Designing a nanobody against a MADF domain-containing protein

The starting design is a nanobody, a single antibody domain with three variable loops, CDR1, CDR2 and CDR3. Its target is a MADF domain-containing protein from the insect group Endopterygota, possibly just one domain of it. At the outset, the model cannot say with confidence how the nanobody sits on the target.

Target sequence: MSSKEGDLYQQLFLAYKGSHADLPAQLCRKNANEIWKSAKEKLKNKEKFKEHINDVIRKFKVKATKKKATMLSYFTQRGVSPSRLRYDGI

Starting nanobody: EVQLQASGGGLVQPGGSLRLSCAASGITFSSATFSWYRQAPGKQREVVATIGRDGSTYYQDSVEGRFTISRDMAKNTVYLQMNSLKPEDTAVYFCNARDISLSDDEYWGQGTQVTVSS

Residues are numbered sequentially along each chain, not by an antibody scheme. All structures and changes in binding here come from prediction, not measurement. Each variant is made from, and compared with, the best design so far, called the baseline.

The first variant combines Gly52Ala and Tyr58Ile in CDR2 with Leu102Ala in CDR3, none of whose original residues has a known partner. Predicted affinity is about the same, and the baseline stays. The variant does settle into a pose, with Ala52 against target Lys30, Ile58 against target Gln26 and Leu27, and Ala102 grazing target Val56, but these contacts bring no evident advantage.

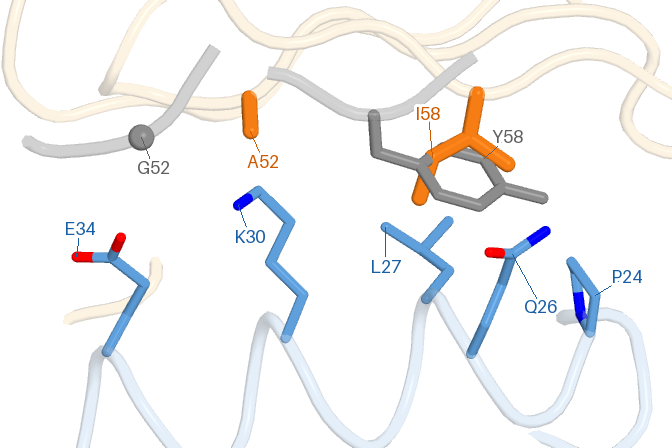
Tyr58Ile and Gly52Ala near target Gln26, Leu27 and Lys30, with old side chains gray, new ones orange and target residues blue. Each close-up shows one of several predicted models, with close polar atoms joined by dashes; some don't hold up in repeat predictions, and the text doesn't count them.

Ser31Asn puts an amide in place of a CDR1 hydroxyl with no established contact. The predicted effect is neutral. The nanobody is still not reliably placed, so this exchange of small polar groups seems insufficient to anchor it.

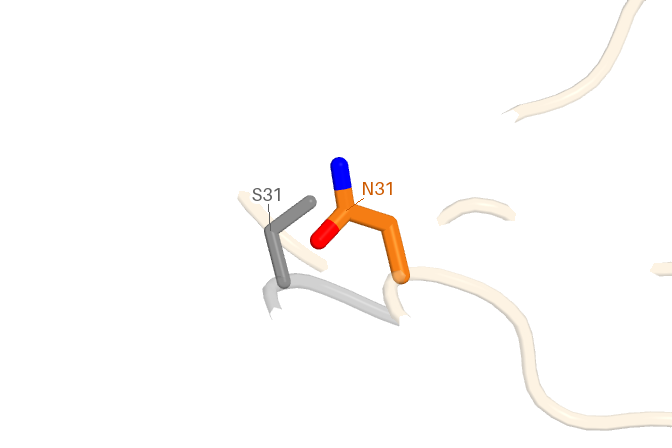
Ser31Asn, with no target residue near enough to draw.

Ser31Asn is next joined by Phe34Trp in CDR1 and Asp104Ala in CDR3, again at positions without defined partners. The variant is predicted to bind about as well as the baseline. Enlarging a ring and removing a negative charge leave the pose unresolved.

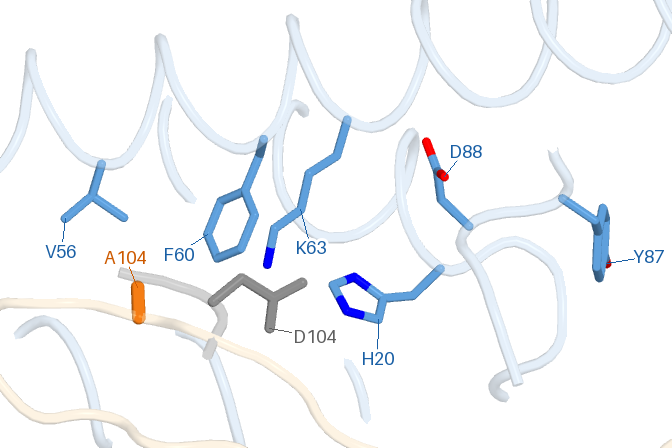
Asp104Ala near target Val56, Phe60 and Lys63.

Tyr58Val, Arg98Ser and Asp104Tyr remove a ring from CDR2 and two charges from CDR3, where they also add a ring. What the old residues touch is unknown. The result is a predicted loss, and with no dependable pose it cannot be traced to any one substitution.

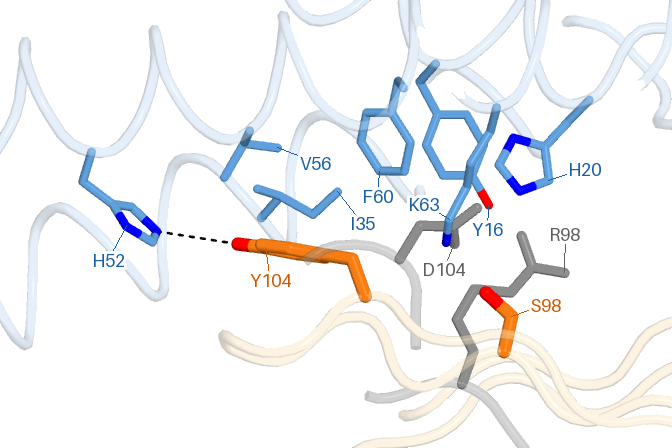
Asp104Tyr and Arg98Ser near target Tyr16, His20, Val56 and Phe60.

Tyr58Gly strips away the tyrosine side chain, while Glu106Arg reverses a charge in CDR3. Neither original residue has an assigned contact. This variant is predicted to bind worse. Lost packing surface or the reversed charge could be responsible, but the structure is too uncertain to decide.

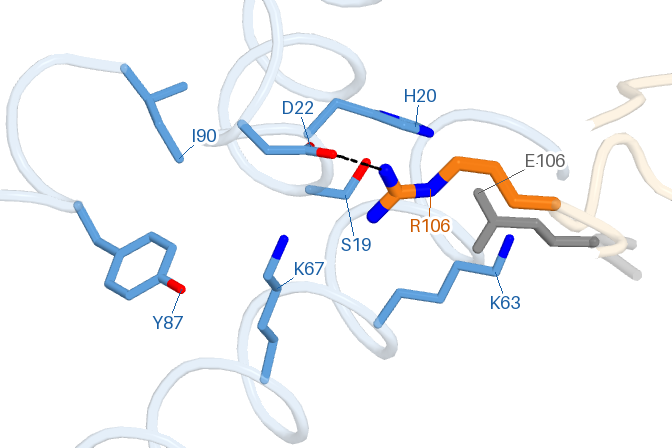
Glu106Arg near target His20, Asp22 and Lys63.

Gly52Ile adds a branched side chain to CDR2 and is paired with Arg98Ser, both at sites with no known partner. The predicted effect is negative. Isoleucine allows the backbone less freedom than glycine, which may matter, though no trustworthy pose emerges to support that idea.

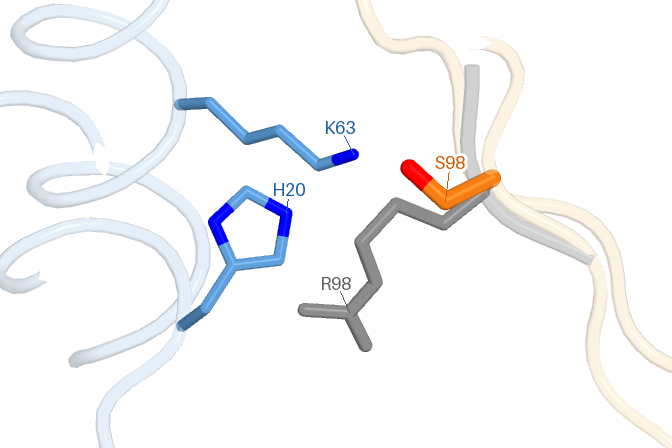
Arg98Ser near target His20 and Lys63, with the old binder overlaid on the new pose.

Asp54Ser removes a CDR2 charge whose surroundings are undefined. Predicted binding is essentially unchanged, and the placement remains uncertain.

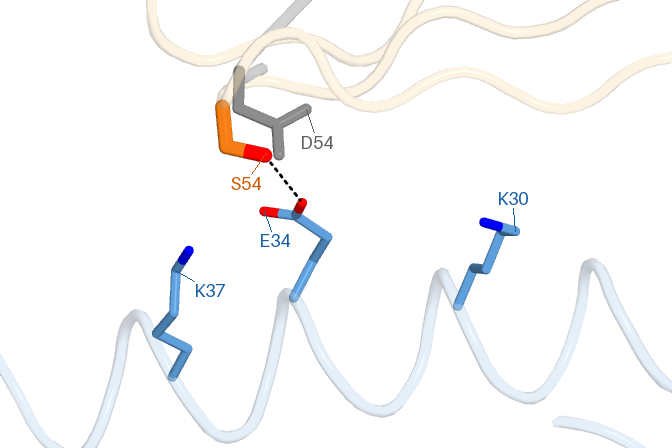
Asp54Ser near target Lys30, Glu34 and Lys37.

Arg98Thr replaces the long, charged arginine, still without an identified partner, with a short, branched polar residue. There is no clear predicted gain or loss. No pose is established, but the positive charge appears dispensable in this background.

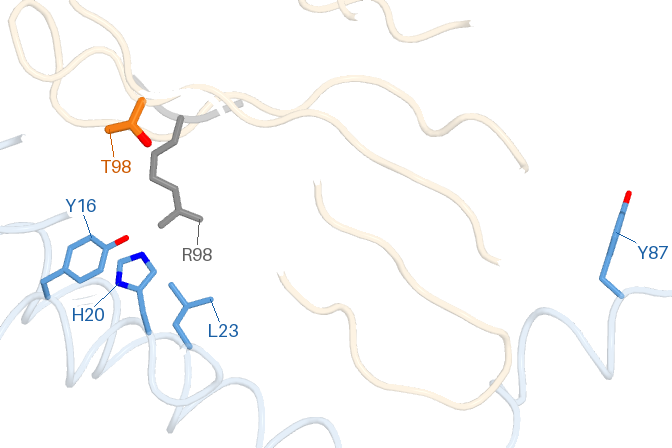
Arg98Thr near target Tyr16, His20 and Leu23.

Asp54Glu keeps the charge of the unplaced aspartate and extends it by one carbon. Predicted affinity holds level and the pose stays unsettled. Together with the serine variant, this suggests that little depends on position 54 here.

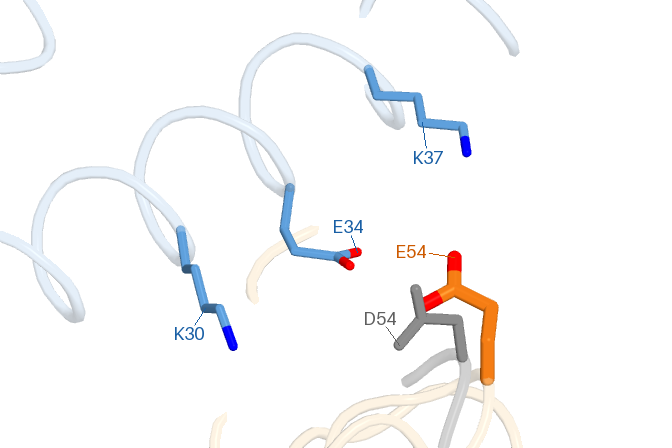
Asp54Glu near target Lys30, Glu34 and Lys37.

Tyr58Asn and Arg98Ser exchange two large residues, neither with known contacts, for small polar ones. The variant is less likely to bind, by the model, and has no reliable pose. All the variants carrying Arg98Ser have fared worse, yet each has other substitutions and threonine is tolerated there, so the serine cannot be singled out.

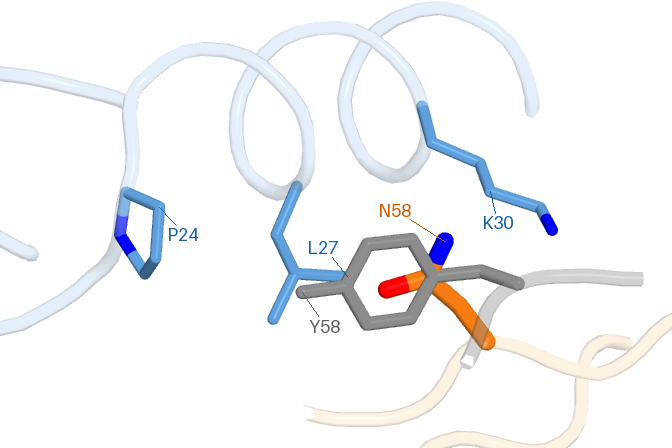
Tyr58Asn near target Pro24, Leu27 and Lys30.

Asp54Lys, Tyr58Asn and Glu106Asn make the nanobody more positive and remove the tyrosine ring, all at positions without defined contacts. Predicted affinity is lower. The target is rich in lysine, so added positive charge may be unwelcome, but the uncertain pose offers no explanation. The starting design is still the baseline.

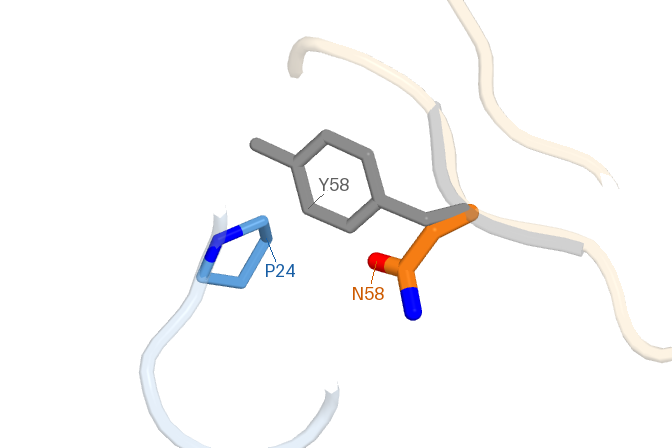
Tyr58Asn near target Pro24, with the old binder overlaid on the new pose.

Ile100Val and Asp104Val place two valines in CDR3, replacing residues with no established partners. The variant is predicted to bind better and becomes the baseline. It has a defined pose, in which Val100 rests against target Glu34 and Ile35 and its backbone hydrogen bonds to target Ser38. Val104 lies against target Ile35, Val56 and Phe60, with a backbone hydrogen bond to target Lys59. That nonpolar patch plausibly suits valine better than aspartate, whose charge is costly to take out of water. Because the valines arrive together, neither can claim the gain alone.

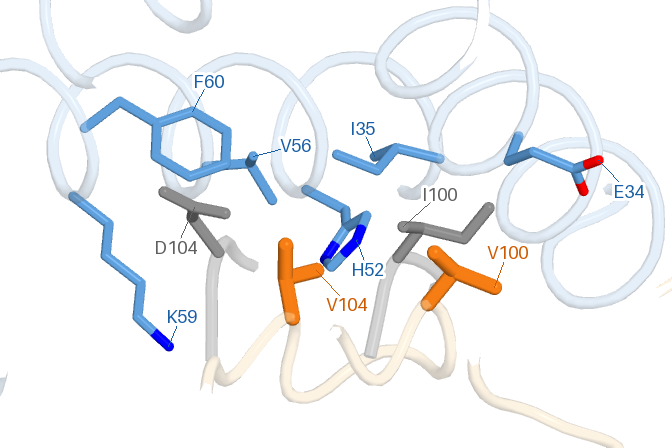
Asp104Val and Ile100Val near target Glu34, Ile35, Val56 and Phe60, with the old binder overlaid on the new pose.

The next variant carries Ser31Asn and Thr33Ile in CDR1 and Gly52Ser in CDR2. In the baseline, the nanobody's Ser31 and Gly52 make no lasting contact, and Thr33 only brushes target Asn31. The predicted gain is large, and all three substitutions are carried forward. Ile33 now packs against target Asn31 and Glu34, Ser52 also meets Glu34, and the nanobody's Asn31 lightly touches target Lys42. Nearby, binder Arg53 comes to rest on Glu34, while binder Glu106 loses a hydrogen bond to target His20. The likely benefit is a closer fit around the helix bearing Glu34, since even polar side chains offer carbon atoms to pack against. The share owed to each substitution is unknown.

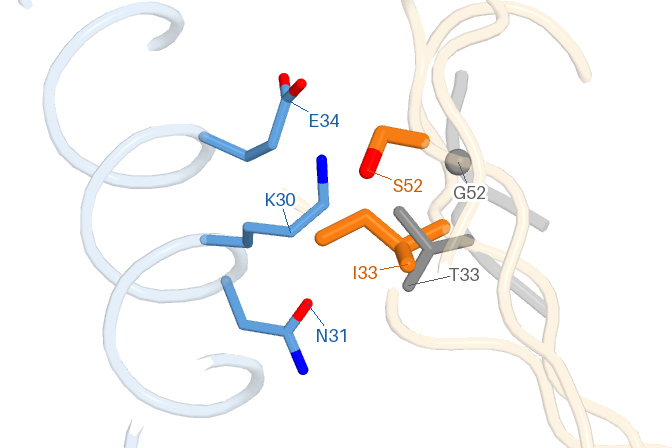
Thr33Ile and Gly52Ser near target Lys30, Asn31 and Glu34.

Leu102Phe enlarges a CDR3 residue that lies against target Lys42, Leu43 and His52. Predicted affinity hardly moves, and leucine is retained. Phenylalanine touches the same residues, suggesting that the site accepts a ring but has little extra to offer it. Elsewhere, binder Val104 trades its backbone hydrogen bond to target Lys59 for packing, and binder Arg53 no longer sits close to the like charge of target Lys42.

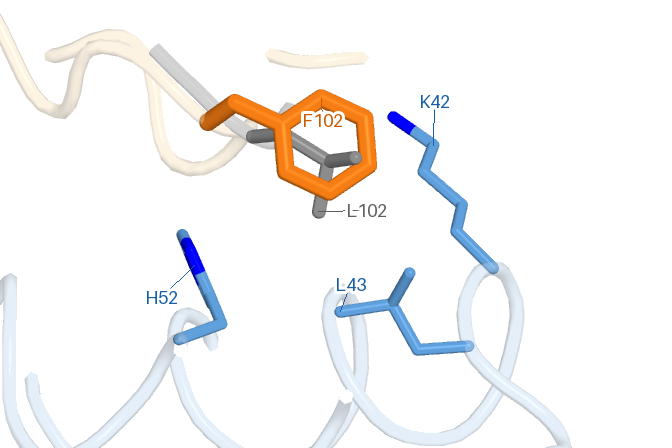
Leu102Phe near target Lys42, Leu43 and His52.

Ser56Gly, Tyr58Met and Glu106Asp alter three residues at the interface. Ser56 hydrogen bonds to target Lys30, Tyr58 lies across target Pro24, Gln26 and Leu27, and Glu106 forms a salt bridge with target Lys63. The variant is predicted to bind far worse and is set aside. The model can no longer place it with confidence. Glycine lacks the hydroxyl, methionine lacks the flat ring, and aspartate has a shorter reach, so several supports may fail at once.

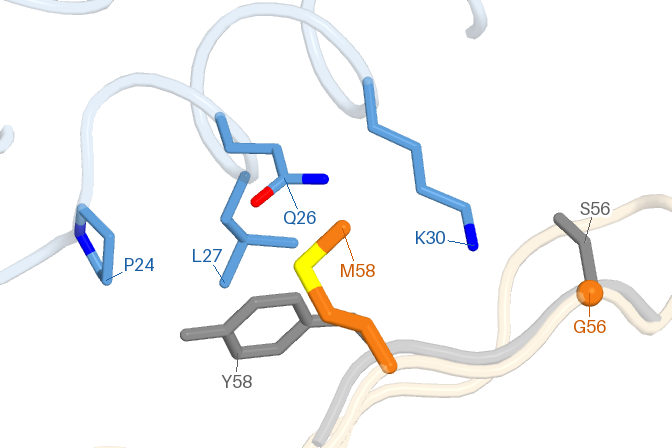
Tyr58Met and Ser56Gly near target Pro24, Gln26, Leu27 and Lys30.

Asn31Ser and Val104Asp restore two starting residues. The nanobody's Asn31 has only a glancing contact with target Lys42, whereas Val104 packs against target Ile35, Val56 and Phe60 and bonds through its backbone to Lys59. The predicted effect is negative, so the baseline stands. Ser31 has no lasting partner, and Asp104 only skims Ile35 and Val56. Target Lys59 also loses its backbone hydrogen bond from binder Ser103 and its salt bridge with binder Asp105. A charge at the nonpolar patch probably unsettles this stretch of CDR3, although a contribution from position 31 cannot be excluded.

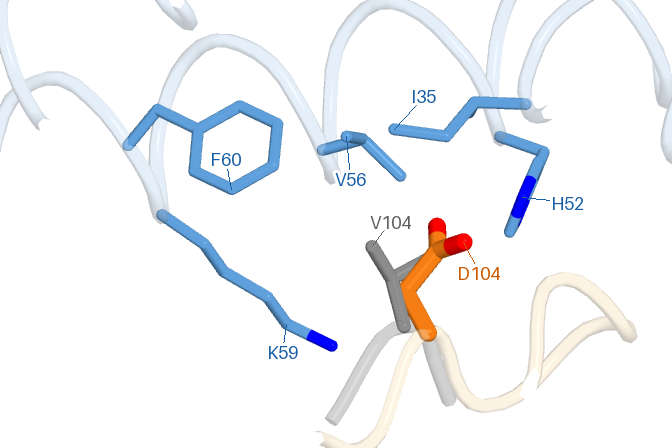
Val104Asp near target Ile35, Val56, Lys59 and Phe60.

Arg98Leu replaces an arginine that hydrogen bonds to target Tyr16. Predicted affinity is higher, and this variant becomes the baseline. Leu98 packs against the same tyrosine, while binder Leu102 gains a backbone hydrogen bond to target His52 and binder Glu106 recovers its bond to target His20. As the only substitution, leucine earns the credit. Its nonpolar surface probably suits the tyrosine and may help the loop seat itself. Simply removing the charge seems a weaker explanation, since threonine brings no predicted gain, albeit in the starting background.

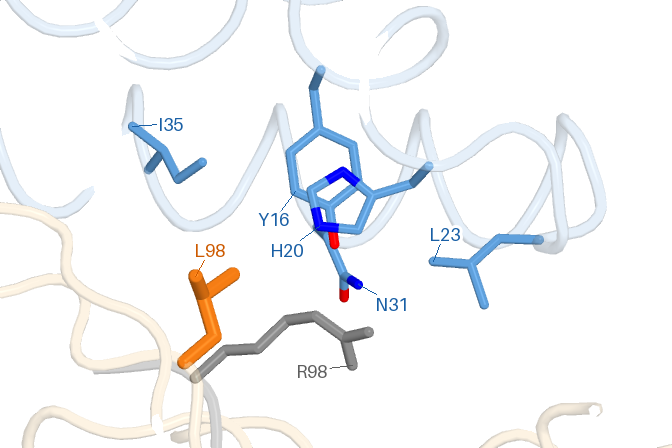
Arg98Leu near target Tyr16, His20 and Leu23.

Asp54Ser is now tried in a baseline where the aspartate lies close to the like charge of target Glu34. The variant is predicted to bind much the same and is not adopted. Ser54 makes no lasting contact. Any repulsion it relieves is probably small, perhaps because water screens the charges.

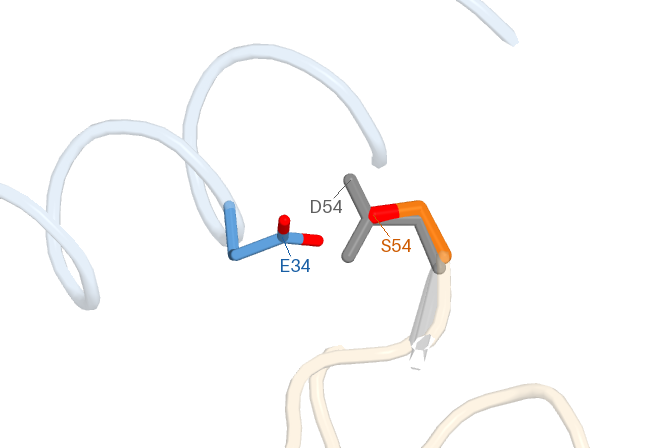
Asp54Ser near target Glu34.

The best design overall therefore carries Ser31Asn, Thr33Ile, Gly52Ser, Arg98Leu, Ile100Val and Asp104Val. It is predicted to bind far better than the starting nanobody, and its interface is modelled with confidence.

Final nanobody: EVQLQASGGGLVQPGGSLRLSCAASGITFSNAIFSWYRQAPGKQREVVATISRDGSTYYQDSVEGRFTISRDMAKNTVYLQMNSLKPEDTAVYFCNALDVSLSVDEYWGQGTQVTVSS

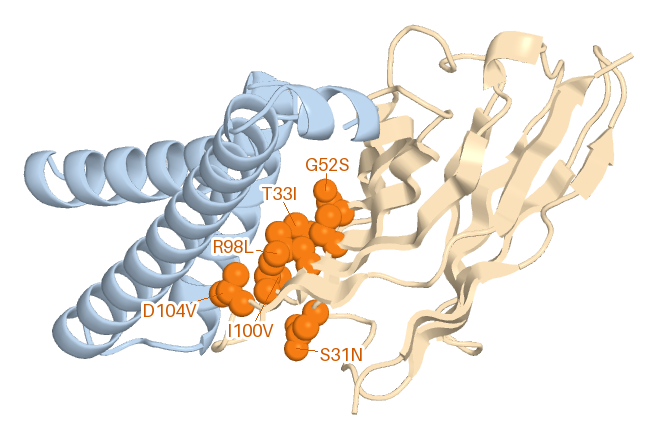
The final complex, with the target pale blue, the nanobody pale orange and the side chains that differ from the start as orange spheres.

On this largely helical surface, the predictions favor nonpolar side chains along CDR3. The best supported choice is binder Leu98 against target Tyr16. Compact valines at 100 and 104 cover target Ile35, Ser38 and Val56, and either leucine or phenylalanine at 102 suits target Lys42, Leu43 and His52. Backbone hydrogen bonds to target Ser38, His52 and Lys59 accompany this packing, as do a salt bridge from binder Asp105 to Lys59 and a hydrogen bond from binder Glu106 to His20.

Around target Asn31 and Glu34, the predictions favor a branched nonpolar residue at binder position 33 together with a small serine at 52. Binder Arg53 supplies a positive charge for target Glu34 and Glu41, and Ser56 a hydroxyl for Lys30. Tyr58 covers target Gln26 and Leu27, while framework residues Tyr37, Val47 and Thr50 pack on the patch formed by target Leu23 and Leu27. Position 54 appears tolerant.

The predictions argue against a charge at binder position 104 and against arginine where leucine can pack at 98. They also counsel caution in replacing Ser56, Tyr58 or Glu106, though these were only altered in combinations. What the model favors is close nonpolar packing on the target's hydrophobic patches, with charged groups placed where they can find a partner.